Binder substitutions against lumazine synthase

The target is 6,7-dimethyl-8-ribityllumazine synthase from an Acidobacteriota bacterium.

Target sequence: MFPARLHAGPHNARRQTARPPRQHRSGHPGQIRRKADEELSLRNAQSKAPGPALARIDVSRFRIGIIRGEYNPKITMSLEKKCVETLLASGIPKKNIRNFAVPGCFEIPILAQRLATQKKYDALIALGAVIKGDTYHFELVVNECARGIMDVSLRHDIPVIFEVLATYNERDAARRAGNNKFNKGIEAAQTALCLLAALSNARG

Starting binder sequence: DSDEVETFLEALAINLELLAESGPTPKEFKRFFRNALYNFLELLEDEDDEDAEEALEDFLYLFSAMSERLRRRRRRRR

Modelled complex:
């Protein structure tokens, strides 16, 4: 399982996208944003820059399957939306992106295996959200999803990006699935492309 | 819709910075531009004409600004 850079945000390779005014407060003096951005940048300092991958590989040929767990649908649909739009902005054609849904994260590995067996995808992206209840079921679901995804990835020699939010409350999940640059769907897409580029360079 | 447009442009800006760090050749930069443009134009089919025109201007601004930065880097290497 390739981590989606949960400890480091991939979106922060630059200090100044000087995009003026679409819907911005991003143009307000950088020093005020600095407090939040620096804290997020410290958490993101280990992010892997996918820049070399983007320059050297024509991503327009990659075929991506996205598997979304439907449990917590407002969260997982937001992750999916940002994931798809990030892939499109990277140059993946819309026709090369396929979206699938399963009831919950526990069901992601079996669909991932079926898709991997078809050999129609260069990478799969697993999106989900599991919020801790008052039982240990939360950890079982997350751990078995992660283990199943790793098994599929290694058995079929296909990247499967694991972006399942596992949080103690809905607010923490919502923060990672908001309509903003911190949405983990963005990181999932970037991680998929980075890994595909790395694998291409390794001549698998 | 306008949320998808804004998300695309934000993702594009981030990806352009990463691309620039890799030192792309003009051919690689043009390829990235072409691929992104095709997807963006398809996204704009759902916007009214005025919103689509504004979004396209923002798209082109991002590439124009990055193209100028890359040209300045090449001149400095001389």
């Amino acid at each position: 399982m390739f981590p989606a850079r949960l400890h480091a945000g991939p979106h922060n390779a630059r200090r100044q996208t000087a995009r003026p005014p679409r819907q911005h407060r991003s143009g307000h003096p950088g020093q005020i944003r600095r407090k939040a951005d620096e804290e997020l940048s410290l958490r993101n300092a280990q992010s892997k820059a996918p820049g070399p991958a983007l320059a050297r590989i024509d991503v327009s040929r990659f075929r991506i399957g996205i598997i979304r767990g439907e449990y917590n649908p407002k969260i997982t649909m937001s992750l999916e939306k940002k994931c798809v739009e990030t892939l499109l902005a990277s140059g993946i054609p819309k026709k090369n992106i396929r979206n699938f849904a399963v009831p919950g994260c526990f069901e992601i590995p079996i669909l991932a295996q079926r898709l991997a067996t078809q050999k129609k995808y260069d990478a799969l992206i697993a999106l989900g959200a599991v919020i801790k209840g008052d039982t240990y079921h939360f950890e079982l679901v997350v751990n078995e999803c992660a283990r199943g995804i790793m098994d599929v990835s290694l058995r079929h020699d296909i990247p499967v990006i694991f972006e399942v939010l596992a949080t103690y409350n809905e607010r923490d999940a919502a923060r990672r699935a908001g309509n903003n640059k911190f949405n983990k769907g963005i990181e999932a897409a970037q991680t998929a492309l980075c890994l595909l580029a790395a694998l291409s360079n390794a001549r698998g | 819709d306008s949320d998808e447009v804004e998300t695309f442009l934000e993702a594009l800006a981030i990806n352009l910075e990463l691309l620039a760090e890799s030192g792309p050749t003009p051919k690689e930069f043009k390829r990235f531009f072409r691929n992104a443009l095709y997807n963006f134009l398809e996204l704009l089919e759902d916007e009214d004409d005025e919103d689509a025109e504004e979004a396209l201007e923002d798209f082109l601004y991002l590439f124009s600004a990055m193209s100028e930065r890359l040209r300045r880097r090449r001149r400095r290497r001389r």

All structures and binding changes here come from computed models of each variant's interface, not from measurement.

Q: Glu10, in the binder's first helix, has no lasting target contact, and nearby Glu21 only grazes the target's Arg14. Would you rate E10D+E21D as positive, negative, or null for predicted affinity?

A: Null, most likely, so the starting design remains the parent sequence. The binder shifts, and neither aspartate holds a contact. Shortening two loosely engaged side chains while keeping their charge probably changes little.

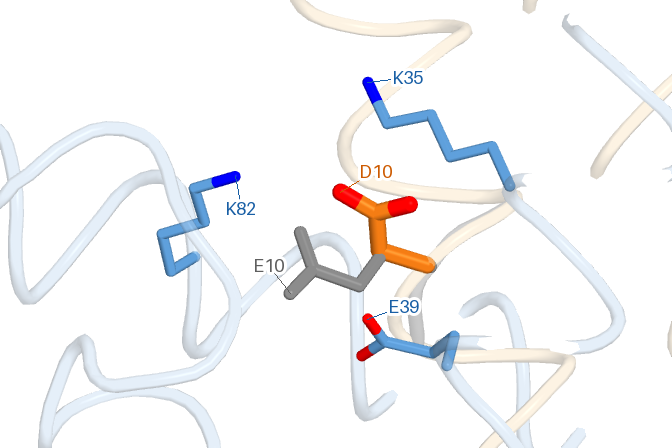
E10D near target residues Lys35, Glu39 and Lys82, with the old side chain gray, the new one orange and the target's residues blue. The close-ups each come from a single predicted structure, whose polar contacts are dashed; the description keeps to bonds found in a majority of the models.

Q: The binder's Ala13, in helix 1, has no regular partner on the target. Could you tell me whether A13P loses or gains predicted affinity?

A: It is predicted to lose a great deal, and the binder can no longer be placed reliably. Proline lacks a backbone amide hydrogen and probably disrupts the helix.

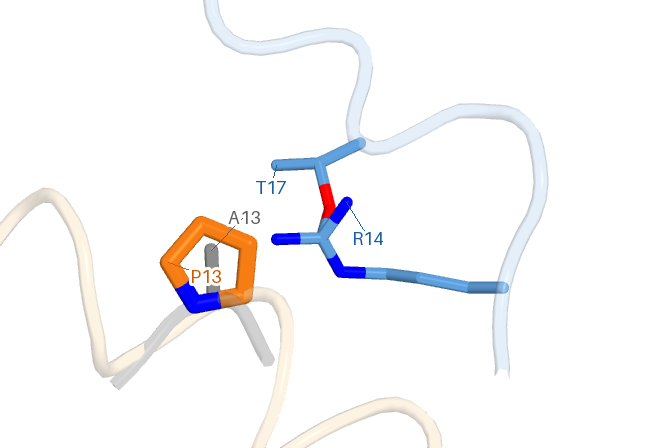
A13P, overlaid on the parent's pose, near the target's Arg14 and Thr17.

Q: In binder helix 3, Glu54 makes no stable target contact, while Tyr61 hydrogen-bonds to the backbone of the target's Ala18. Claim: E54Q+Y61L and the parent sequence are predicted to bind about equally. True or false?

A: False; the variant is predicted to bind worse, with an uncertain placement. Leucine cannot make that hydrogen bond, but the cause could lie elsewhere, in either substitution.

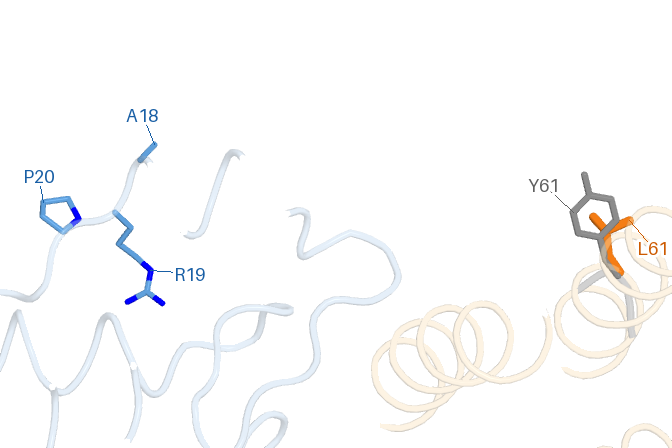
Y61L beside the target's Ala18, Arg19 and Pro20.

Q: The binder's Phe8, in helix 1, rests on the target's Leu88 and Ala89. Its Asn35, in helix 2, hydrogen-bonds to the target's Asp58 and lies against Gly91. Is F8V+N35R positive, negative, or null?

A: Strongly negative in the prediction, which yields no dependable complex. Valine may cover too little of the hydrophobic patch, or arginine may be too bulky for the asparagine's place.

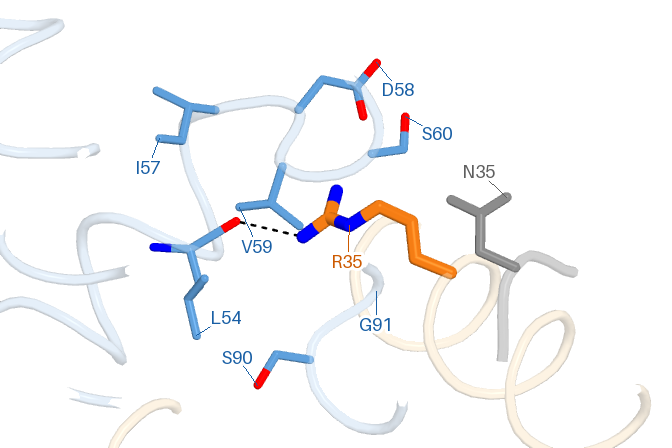
N35R among target residues including Asp58, Ser90 and Gly91.

Q: Leu18, in binder helix 1, just brushes the target's Gly51. Does L18I lose or gain modelled affinity relative to the parent sequence?

A: Neither gain nor loss is predicted. The binder moves, and its Ile18 settles against the target's Ala49 and Pro50. Either hydrophobic shape seems acceptable beside this loop.

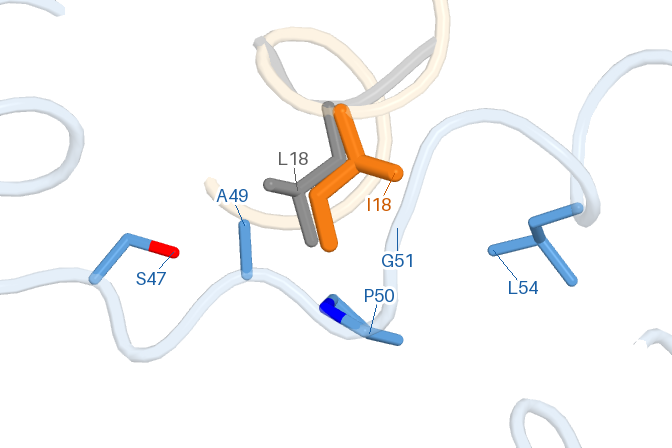
L18I with the target's Ala49, Pro50, Gly51 and Leu54.

Q: Y61R alone replaces the binder tyrosine that bonds to the backbone of the target's Ala18. Is it true that predicted binding stays about equal?

A: True. The pose changes and the binder's Arg61 finds no lasting partner, which suggests that the tyrosine's hydrogen bond is dispensable.

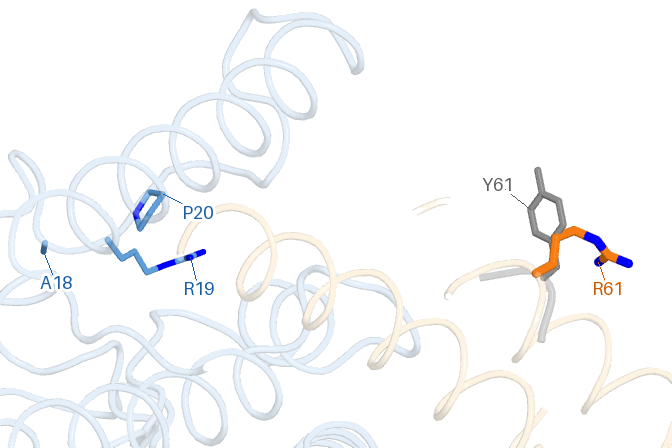
Y61R beside the target's Ala18, Arg19 and Pro20.

Q: Glu4, early in binder helix 1, sits near another negative charge, the target's Glu85. How would you rate E4Q: positive, negative, or null?

A: Most likely null for computed affinity. The binder shifts, and its Gln4 keeps no contact. The repulsion it removes is presumably weak.

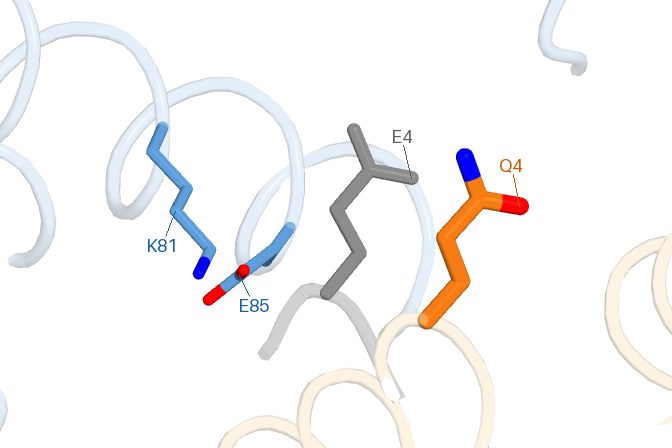
E4Q near the target's Lys81 and Glu85.

Q: Glu28, in binder helix 2, lies against the target's Ala55 and Arg56 and forms a salt bridge with that arginine. Leu62, in binder helix 3, has no consistent contact. Would you please say whether E28I+L62A loses or gains predicted affinity?

A: It is expected to lose affinity, and no clear binding position emerges. The missing salt bridge is a plausible cause, though L62A may contribute.

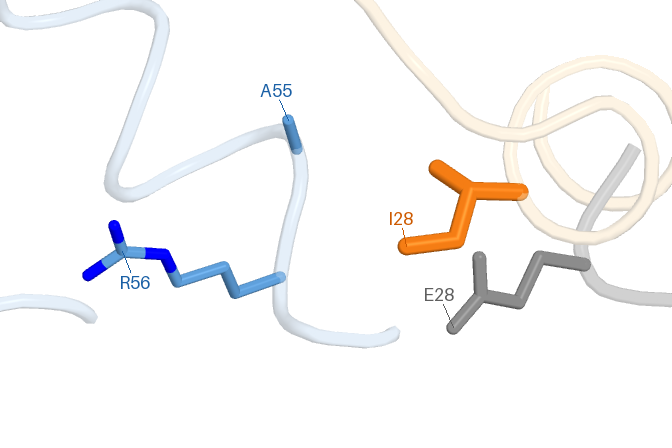
E28I beside the target's Ala55 and Arg56.

Q: E28F changes only that salt-bridging binder glutamate. Claim: this variant matches the parent sequence in predicted binding. True or false?

A: False; modelled binding is worse, and the placement is again unreliable. Both hydrophobic replacements accompany a loss, suggesting that the target's Arg56 favors a negative partner.

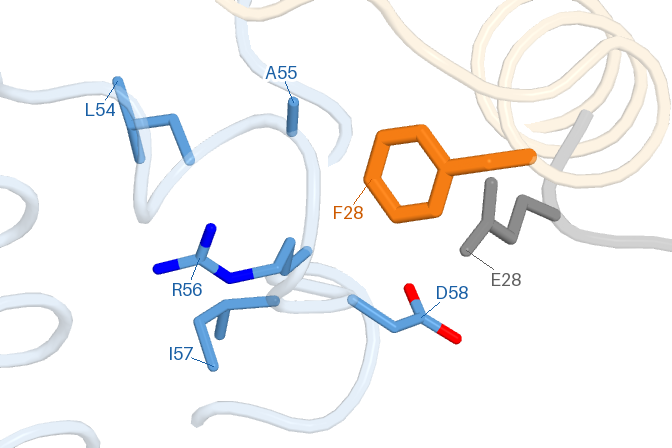
E28F alongside target residues Leu54 through Asp58.

Q: Asn15, in binder helix 1, touches the target's Leu54 and hydrogen-bonds to its Ser90. Arg69, in binder helix 3, has no stable partner on the target. Is N15S+R69E positive, negative, or null?

A: Positive for predicted affinity, and the variant becomes the parent sequence. The binder's Ser15 keeps the bond to target Ser90, while its Glu69 stays unengaged. As the pose shifts, binder Leu18 meets target Leu54, binder Ser22 meets target Ala55, and the backbone of binder Gly23 bonds to target Arg56. The smaller serine may let the helix sit closer, although the two substitutions are not tested separately.

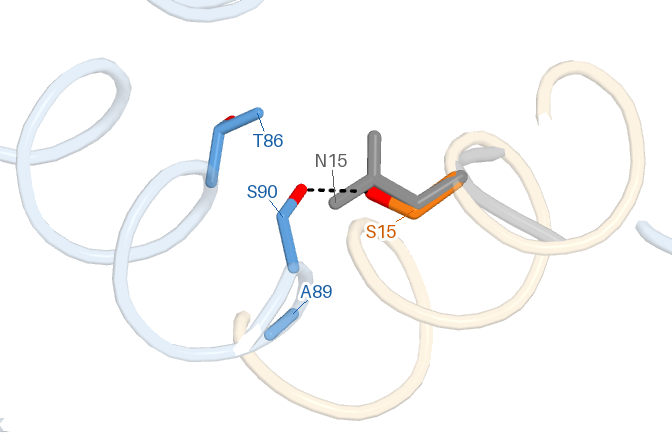
N15S with the target's Thr86, Ala89 and Ser90.

Q: Asp3, in binder helix 1, now only grazes the target's Lys81, and Thr25, in the following binder loop, grazes the target's Arg56. Do you expect D3E+T25D to lose or gain affinity?

A: A large loss is predicted, with no trustworthy pose. Such light contacts do not explain it. Aspartate might disturb the loop, but this pair cannot show which substitution is responsible.

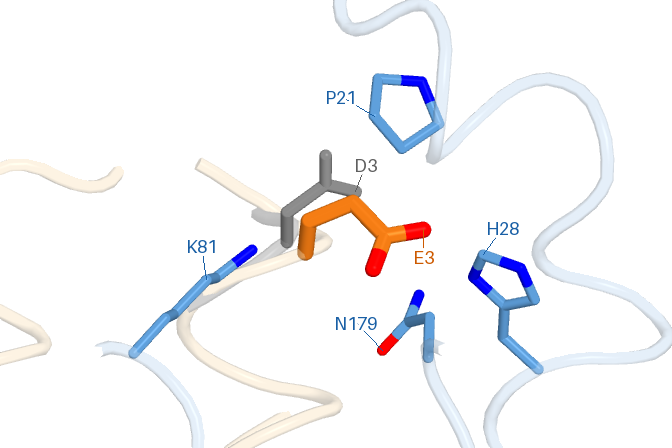
D3E, overlaid on the parent's pose, with target residues including Lys81 and Asn179.

Q: The binder's Asp3 still brushes the target's Lys81, and its Ala13 now rests on the target's Ala36. True or false: D3E+A13E is predicted to bind about as well as the parent sequence?

A: False; it is predicted to bind better and becomes the new parent. The binder moves, yet neither glutamate holds a contact, so the contacts leave the gain unexplained. Since D3E is tolerated here, T25D looks the likelier cause of the previous loss.

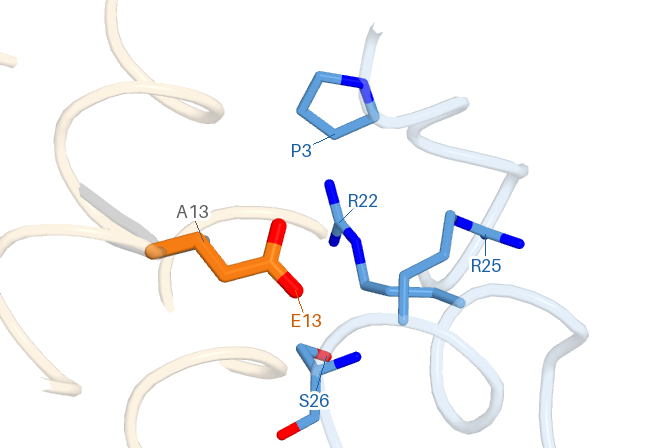
A13E with the target's Pro3, Arg22, Arg25 and Ser26.

Q: In binder helix 1, Val5 has no persistent contact and Ser15 hydrogen-bonds to the target's Ser90. Would you call V5Y+S15I positive, negative, or null?

A: Strongly negative for modelled affinity. The binder's Tyr5 stays unengaged, while its Ile15 presses on the target's Thr86 and Ser90 without the hydrogen bond. In the shifted pose, binder Thr7, Ala11 and Asn39 gain packing against target Lys82, Thr86 and Leu88, respectively, so added contacts need not mean improvement. A bulky nonpolar group may suit the target's Ser90 poorly, though V5Y could share the blame.

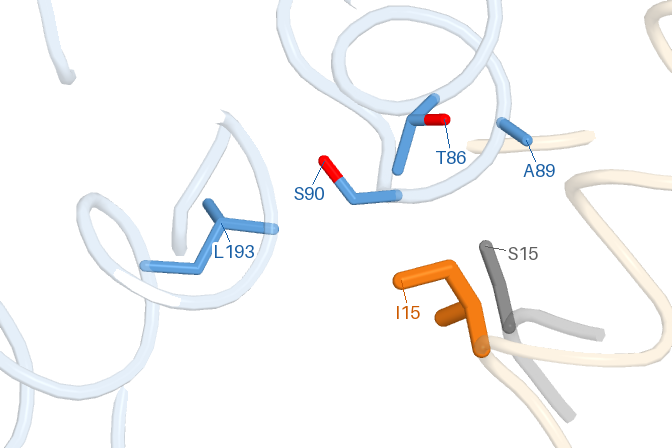
S15I with the target's Thr86, Ala89, Ser90 and Leu193.

Q: In binder helix 1, Leu12 lightly touches the target's Ala89, while Ser22 sits against the target's Ala55 and uses its own backbone to bond to target Arg56. Could you tell me whether L12M+S22V loses or gains predicted affinity?

A: It loses heavily in the prediction, and the binding position becomes uncertain. Branched valine may fit badly where the helix ends against the target, but methionine's part cannot be separated out.

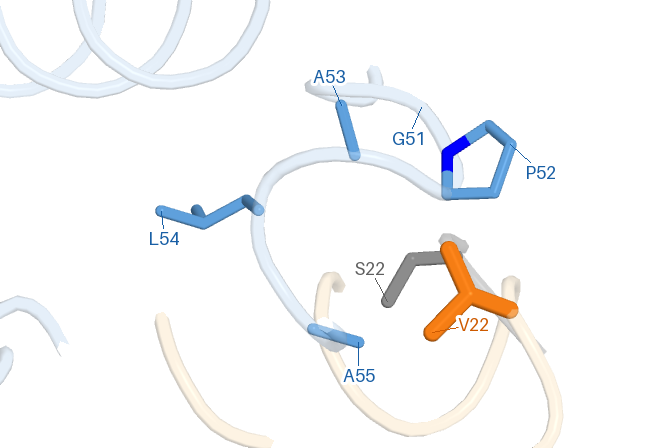
S22V alongside target residues Gly51 through Ala55.

Q: Thr7, in binder helix 1, now makes only glancing contact with the target's Lys81 and Glu85. Claim: T7G leaves predicted binding about equal. True or false?

A: False; the variant is predicted to bind far better and is carried forward as the parent sequence. The binder's Gly7 merely skims the target's Lys82 and Glu85, and its Ser22 loses the backbone bond to target Arg56 as the pose shifts. These contacts do not account for the gain, but removing the side chain may give the helix room to settle.

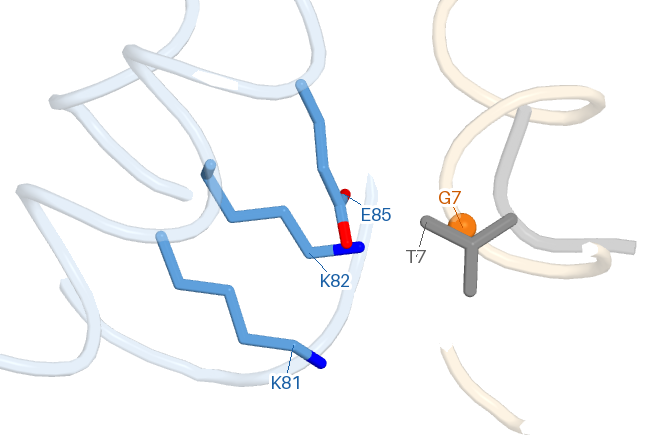
T7G near the target's Lys81, Lys82 and Glu85.

Q: The binder's Leu12 still grazes the target's Ala89, and its Leu60, in helix 3, has no lasting contact. Is L12F+L60D positive, negative, or null for predicted affinity?

A: Null, most likely, so the parent sequence stays. The binder's Phe12 also only grazes target Ala89. Binder Ser15 and Asn39 gain packing against target Ser90 and Leu88, respectively, without evident benefit. Both substituted positions are probably peripheral.

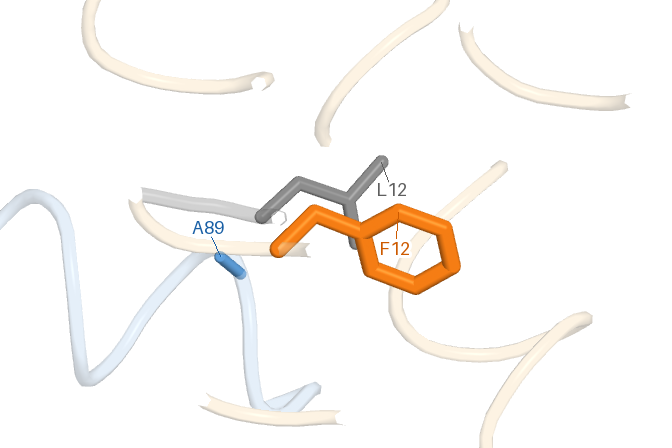
L12F beside the target's Ala89.

The best design overall carries D3E+T7G+A13E+N15S+R69E. It is predicted to bind far better than the starting design, with a confidently modelled interface.

Final binder sequence: DSEEVEGFLEALEISLELLAESGPTPKEFKRFFRNALYNFLELLEDEDDEDAEEALEDFLYLFSAMSEELRRRRRRRR

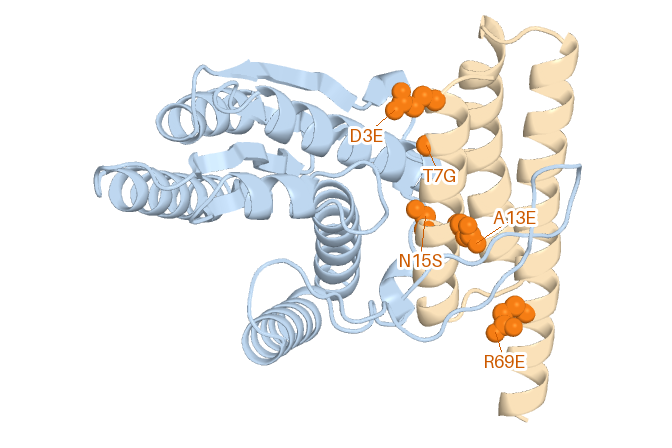
The whole final complex, with the target pale blue, the binder pale orange and the side chains that differ from the start as orange spheres.

The predictions favor a binder that lays two helices across the target's Pro50 to Asp58 and Lys82 to Ile92 stretches. Helix 1 supplies hydrophobic side chains: Phe8 on target Leu88 and Ala89, Ala11 on target Glu85, Ile14 on target Lys181 and Ile186, Leu18 on target Pro50, Leu54 and Gln190, and Leu19 on target Ala55. Its Glu10 forms a salt bridge with target Lys82. Small residues appear to suit binder positions 7, 15 and 22, most clearly glycine at 7, with serine at 15 bonding to target Ser90 and serine at 22 to the backbone of target Gly51.

Helix 2 contributes mostly polar contacts. The models favor acidic Glu28 facing target Arg56, and they place Arg31 against the target backbone from Ala55 to Ile57, Phe32 on target Ser90, Asn35 at target Asp58, and Asn39 at the backbone of target Leu88 and Ile92. Helix 3 seems secondary, though its Tyr61 and Leu62 rest on target Leu6.

The predictions argue against proline within binder helix 1 and hydrophobic replacements for Glu28. Less certainly, because the evidence comes from paired substitutions, they also discourage shrinking Phe8, enlarging binder residues 15, 22 or 35, and putting aspartate at loop position 25.